# Reading a minibinder interface against a DUF1462 family protein

The target is a DUF1462 family protein from Ignavibacteria: MQSKIKLQIFGMPIAACDENKTWRAASNMVFRKITDKFGSIVECEYIELYSPESFSHSEVMKLLKENNEKPPYIFINNELVKSNGKLSERVIITEIEKVFLINTKGNT

The starting design is a 79-residue minibinder: SKSEKRKALEIIVKILRKTMAKLRKILIKRLQKEAEKKQLDALEFSKLEISEEDQKIINSMMDMHQKAQKIEKYLEENQ

Predicted structure:
Amino acid sequence: MQSKIKLQIFGMPIAACDENKTWRAASNMVFRKITDKFGSIVECEYIELYSPESFSHSEVMKLLKENNEKPPYIFINNELVKSNGKLSERVIITEIEKVFLINTKGNT
Amino acid sequence: SKSEKRKALEIIVKILRKTMAKLRKILIKRLQKEAEKKQLDALEFSKLEISEEDQKIINSMMDMHQKAQKIEKYLEENQ
């Protein structure tokens, strides 16, 4: 029996002339690599900031209200693991592997 | 009546959600214009400062969402 891991990236809904240069496109490339490595045990989701969906996440509302951490916001199992800067699949993979280590060690 | 109270609350939620949608459009236009002014593409948004006026818009949207969410929960629990 295995626990699903939830990866969520909250990005700016800013239009670009080149569709491949959006936060959604960059996030989808990362998601493909994560899915290739971990399969369906990791559920990936891109959420546009300032949408009703984004406001349903209390941690995101806190980040937006405090305005100290800049997007994109990367959450794994409802915990902020990275903000501000480029999306790095290497960093995200490392954080996911930490969750696997904790789950295996805790035997939960 | 229970029916009249439910209809009134549904109208309030609709107004809140519609206003949030309008504010979101305004905010996105303002941020898009600022990014263009600074010659930033979408992936460079982290270099854009959120103005005090834009923060007020964001805070209003979050407040309206929280109010709408509370009413929606009440309606769901009191069918």

The binder's first and third helices meet a largely hydrophobic target surface around Tyr50, Phe55, Met61 and Leu64, with acidic Glu48 nearby. Its second helix reaches target Met12 and Trp23. All structures and binding changes here come from computation, and none has been checked by experiment.

## M20V

Q: Binder Met20, in helix 1, rests against target Phe55. How would you characterise the binding outcome of M20V?

A: Predicted binding is unchanged, so the starting design remains the running best. Valine only grazes Phe55, suggesting that this contact contributes little.

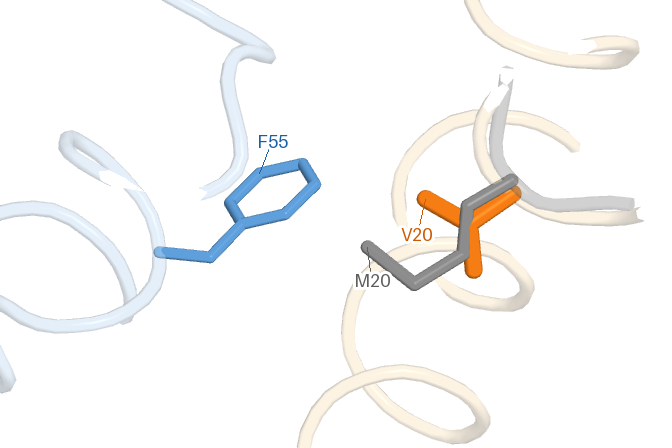
M20V beside target Phe55, with the old side chain gray, the new one orange and target residues blue. The close-ups each come from a single predicted structure, whose polar contacts are dashed; the text counts only contacts that most of the models share.

## S46N

Q: Binder Ser46, in helix 2, just brushes target Lys70, Asn84 and Gly85. Does S46N do anything to binding at all?

A: Yes, it is predicted to strengthen it, and this variant becomes the running best. Asparagine forms a hydrogen bond with Asn84, probably because its amide spans a gap that serine cannot.

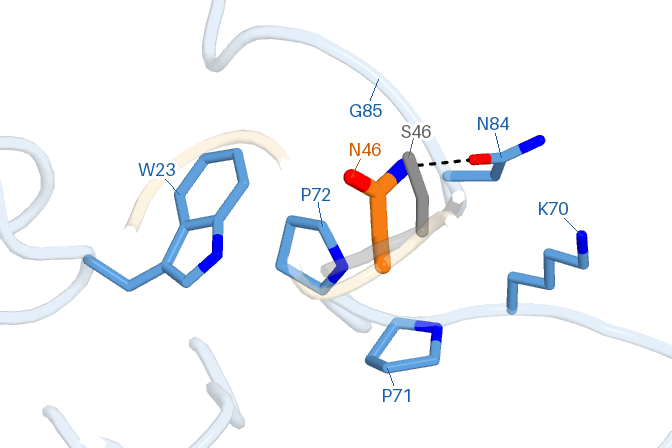
S46N among target Lys70, Pro71, Asn84 and Gly85.

## M61W

Q: Binder Met61, in helix 3, lies against target Tyr50 and Phe55. Is M61W likely to make the binder stickier?

A: No, it is predicted to be far less sticky. The complex cannot be modelled reliably, so the new contacts are unknown. Tryptophan may be too bulky to fit beside the two target rings.

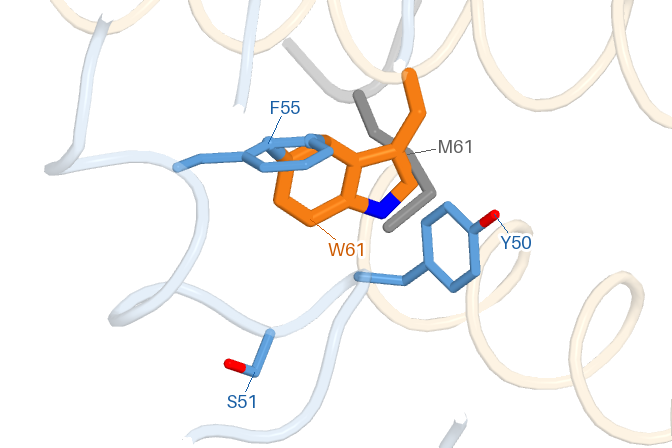
M61W near target Tyr50, Ser51 and Phe55.

## I50D

Q: Binder Ile50, in the loop between helices 2 and 3, leans on target Asn67. Is binding lower or higher after I50D?

A: Lower, by prediction. Aspartate gains a hydrogen bond to Asn67 and a salt bridge to target Lys70. However, binder Glu49 loses its own bridge to Lys70, and binder His65 its hydrogen bond to target Ser56. The new polar contacts apparently fail to repay these losses and isoleucine's packing.

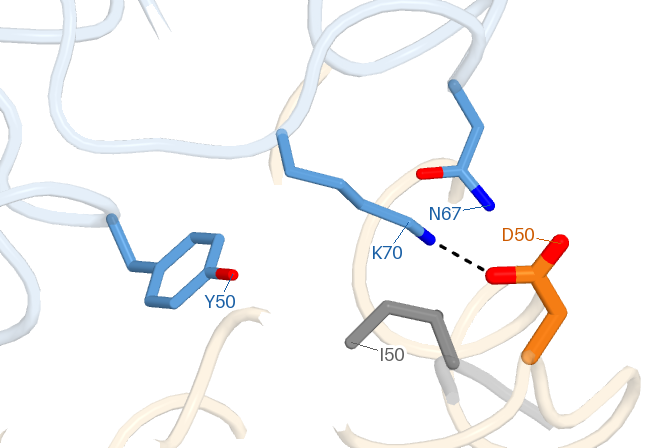
I50D with target Tyr50, Asn67 and Lys70.

## L27W

Q: Binder Leu27, in helix 1, touches target Tyr50. What is the binding outcome of L27W?

A: Modelled binding is impaired. Tryptophan still meets Tyr50, and binder Leu31 gains contact with target Met12, but the binder loop loses its links from Glu49 to target Lys70 and from Ile50 to target Asn67. The large ring may shift how the binder sits.

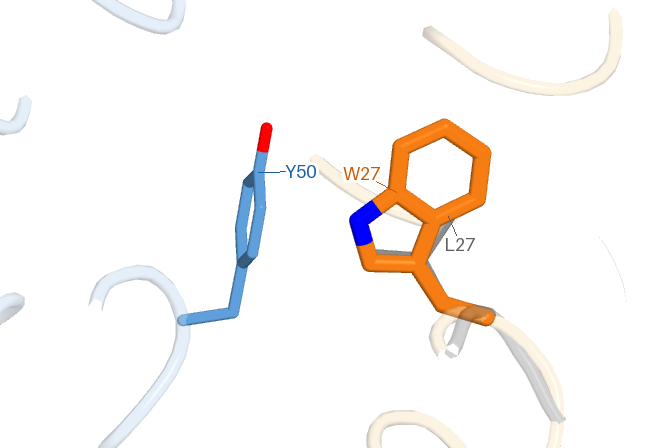
L27W beside target Tyr50.

## R24M

Q: Binder Arg24, in helix 1, lies along target Pro13 and Tyr50, forms a salt bridge with target Glu48 and hydrogen-bonds to the Tyr50 backbone. Does R24M affect binding at all?

A: Not really, it is predicted to be neutral, and arginine stays. Methionine touches target Pro13, Tyr50 and Ser51, while binder Ile28 also reaches Tyr50. Added packing may offset the lost polar bonds.

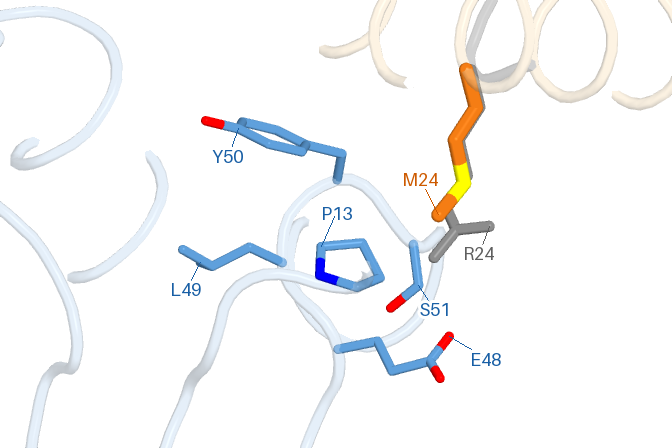
R24M among target Pro13, Glu48, Tyr50 and Ser51.

## M61Y

Q: Binder Met61 contacts both target Tyr50 and Phe55. Is M61Y likely to make the binder stickier?

A: No, computed binding is much weaker. Tyrosine keeps only Phe55, and binder His65 loses both its contact with target Pro52 and its hydrogen bond to target Ser56. As with tryptophan, a rigid ring probably crowds this spot.

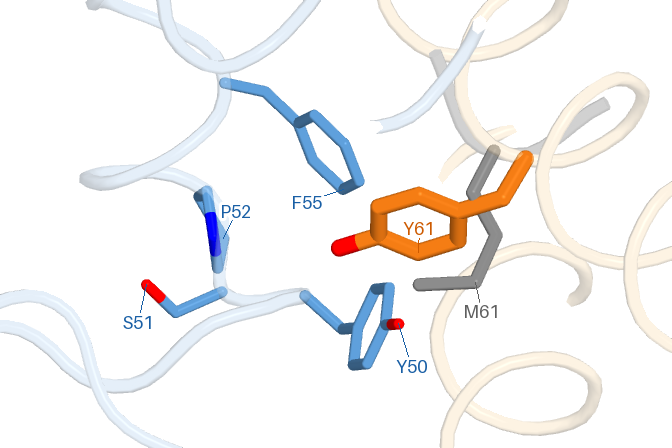
M61Y near target Tyr50, Pro52 and Phe55.

## R24Y

Q: Binder Arg24 engages target Pro13, Glu48 and Tyr50. Is binding lower or higher after R24Y?

A: Predicted binding is lower. Tyrosine touches Pro13 and Tyr50 and hydrogen-bonds to Glu48, but lacks the salt bridge and backbone bond. Since methionine manages without those, the stiff ring is the likelier problem.

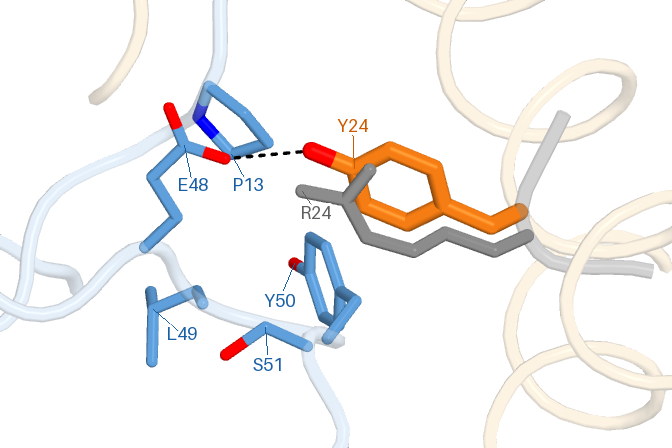
R24Y with target Pro13, Glu48 and Tyr50.

## Q66F

Q: Binder Gln66, in helix 3, sits against the target's Met61. How would you describe binding after Q66F?

A: It is predicted to be impaired. Phenylalanine often pairs well with methionine, yet here it finds no lasting target contact, perhaps because its ring cannot follow glutamine's path.

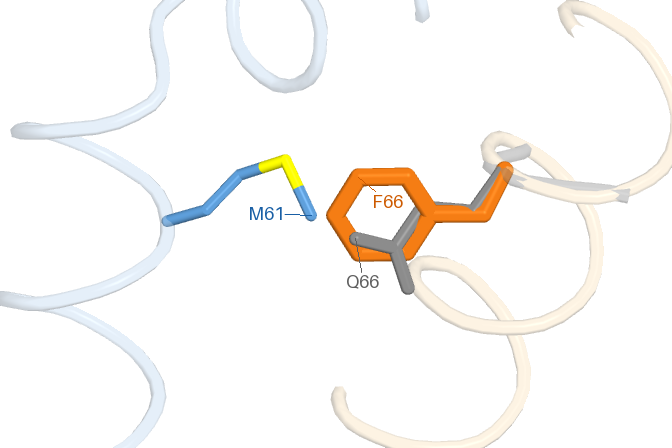
Q66F beside target Met61.

## R24D

Q: Binder Arg24 pairs with target Glu48 and covers target Pro13 and Tyr50. Does R24D do anything to binding?

A: Yes, it weakens modelled binding. Aspartate makes only glancing contact with Tyr50. It is probably too short to pack here, and Glu48 may repel its negative charge.

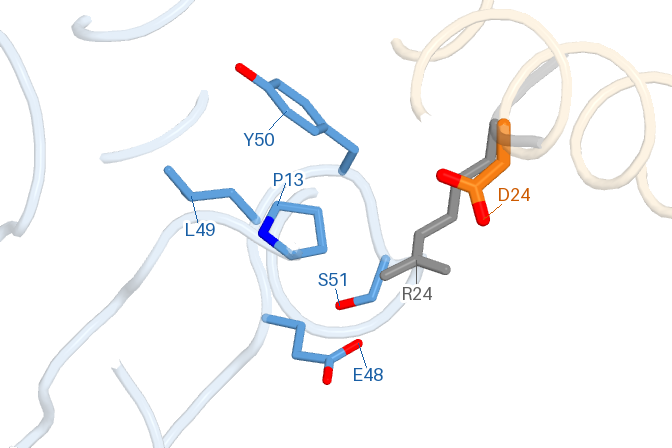
R24D near target Pro13, Glu48 and Tyr50.

## F45Y

Q: Binder Phe45, in helix 2, rests on target loop residues Met12 and Ile14. Is F45Y likely to make the binder stickier?

A: No, stickiness is expected to be unchanged, and the edit is set aside. Tyrosine keeps Ile14 but loses Met12, while binder Leu31 gains contact with Ile14, plausibly an even trade.

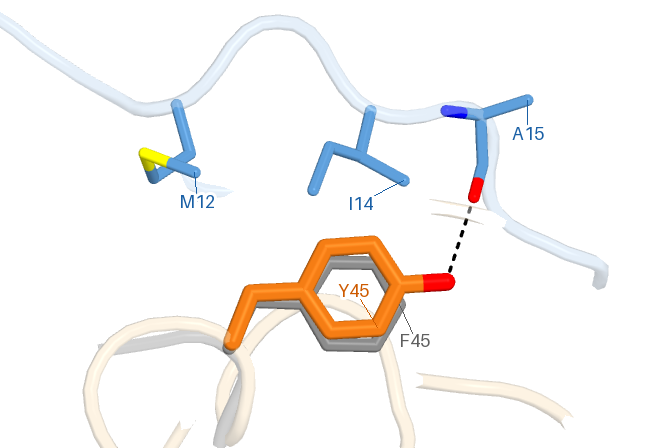
F45Y with target Met12, Ile14 and Ala15.

## I50N

Q: Binder Ile50 nestles against target Asn67. Is binding lower or higher after I50N?

A: Lower, as computed. Asparagine hydrogen-bonds to Asn67, and binder His65 swaps its bond to target Ser56 for one to the backbone of target Phe55. With both charged and neutral polar replacements faring worse, isoleucine's nonpolar bulk seems to matter.

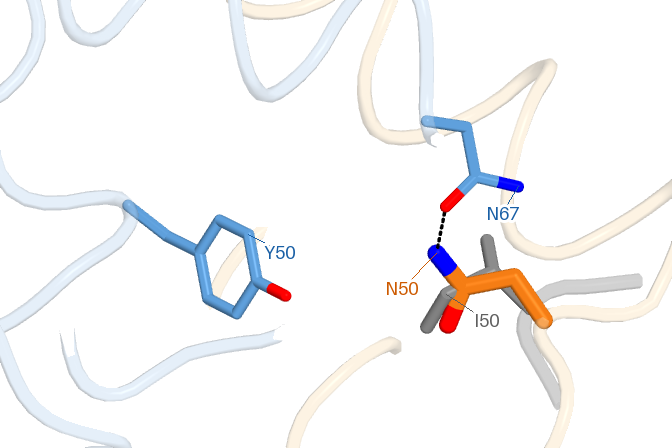
I50N near target Tyr50 and Asn67.

## F45A

Q: Binder Phe45 touches target Met12 and Ile14. How would you characterise the outcome of F45A?

A: Predicted binding improves, and F45A joins S46N in the running best. Alanine touches only Ile14, but binder Asn46 now lies against target Pro71 and hydrogen-bonds to its backbone. Removing the ring, which tyrosine retains, may let helix 2 settle closer.

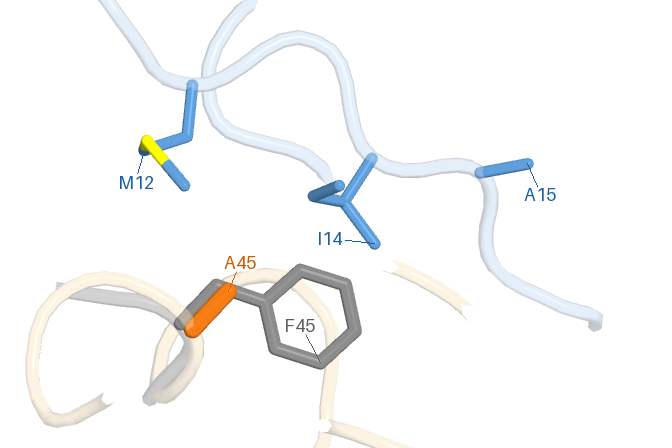
F45A beside target Met12, Ile14 and Ala15.

## H65F

Q: Binder His65, in helix 3, contacts target Pro52 and Phe55 and hydrogen-bonds to target Ser56. Does H65F change binding at all?

A: Not really, the prediction is neutral, so histidine stays. Phenylalanine touches all three residues plus target Met61, and this broader contact may replace the hydrogen bond.

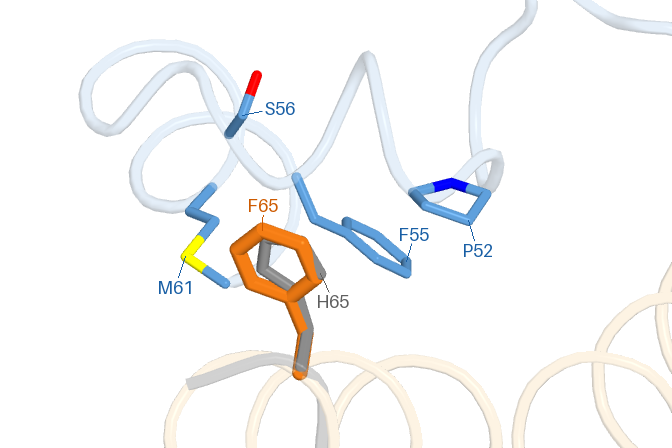
H65F among target Pro52, Phe55, Ser56 and Met61.

## M61Q

Q: Binder Met61 sits against target Tyr50 and Phe55. Is M61Q likely to make the binder stickier?

A: No, modelled binding holds level, and methionine stays. Glutamine keeps only Phe55, while binder Ala45 gains target Met12. Tyrosine here also gives up Tyr50, so its large penalty more likely reflects bulk than that missing contact.

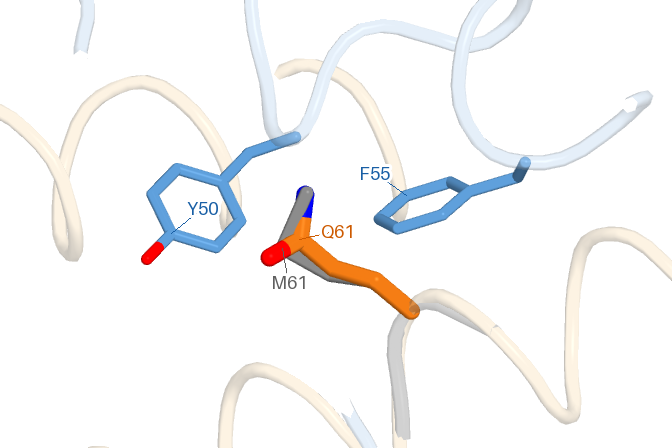
M61Q with target Tyr50 and Phe55.

## I58L

Q: Binder Ile58, in helix 3, leans on target Tyr50. Is binding lower or higher after I58L?

A: Neither; predicted binding is essentially the same, and the edit is not kept. Leucine reaches target Tyr50, Phe55 and Leu64. Binder Met20 and Ala45 gain target Phe55 and Met12 respectively, and the backbone of binder Leu48 hydrogen-bonds to target Lys70. The contacts do not explain why no benefit follows.

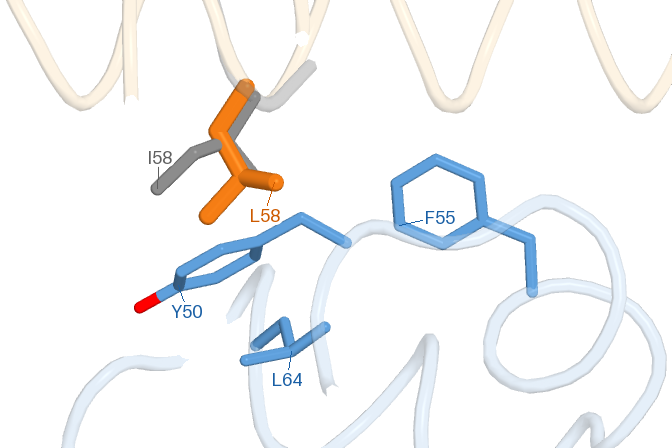
I58L among target Tyr50, Phe55 and Leu64.

## N59E

Q: Binder Asn59, in helix 3, scarcely reaches target Lys65. What is the binding outcome of N59E?

A: Computed binding is unchanged, and the running best stands. Glutamate also just skims Lys65 without forming a salt bridge, so the opposite charges probably gain little from each other.

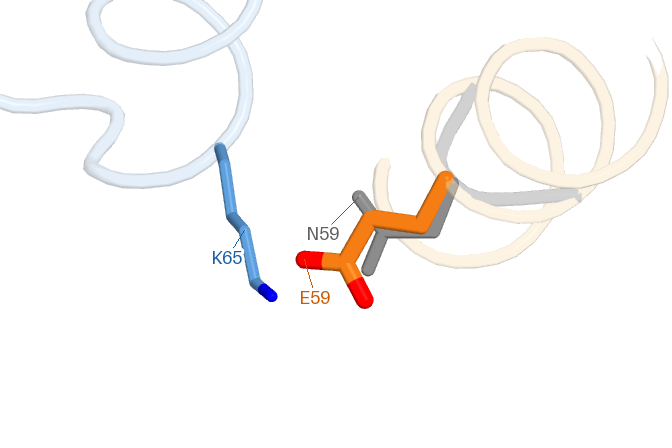
N59E beside target Lys65.

## The resulting design

The best design overall carries S46N+F45A and is predicted to bind better than the start, with a confidently modelled interface: SKSEKRKALEIIVKILRKTMAKLRKILIKRLQKEAEKKQLDALEANKLEISEEDQKIINSMMDMHQKAQKIEKYLEENQ

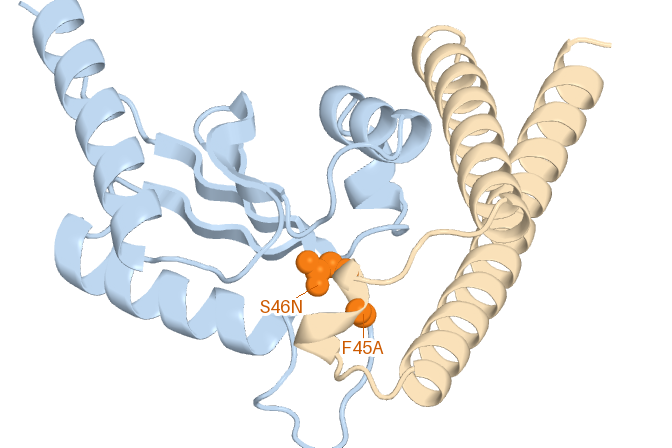
The final complex, with the target pale blue, the binder pale orange and the side chains changed by S46N+F45A as orange spheres.

## What this target wants

The modelled interface centres on target Tyr50 and Phe55, covered by binder Arg24, Leu27, Leu31, Ile58, Met61, Met62 and His65. The predictions favor long, flexible side chains at binder positions 24 (arginine or methionine) and 61 (methionine or glutamine), and leucine over tryptophan at 27. Position 58 accepts isoleucine or leucine, and 65 histidine or phenylalanine.

Around this core, they favor a small alanine at binder position 45 beside an asparagine at 46 that bonds to target Asn84 and Pro71. They also favor keeping nonpolar Ile50 and flexible Gln66 on the binder.

The predictions argue against large rings at binder positions 24, 27, 66 and especially 61, aspartate at 24, and short polar side chains at 50. Fit appears to matter more than added contacts, since a new bond at one position can cost another elsewhere.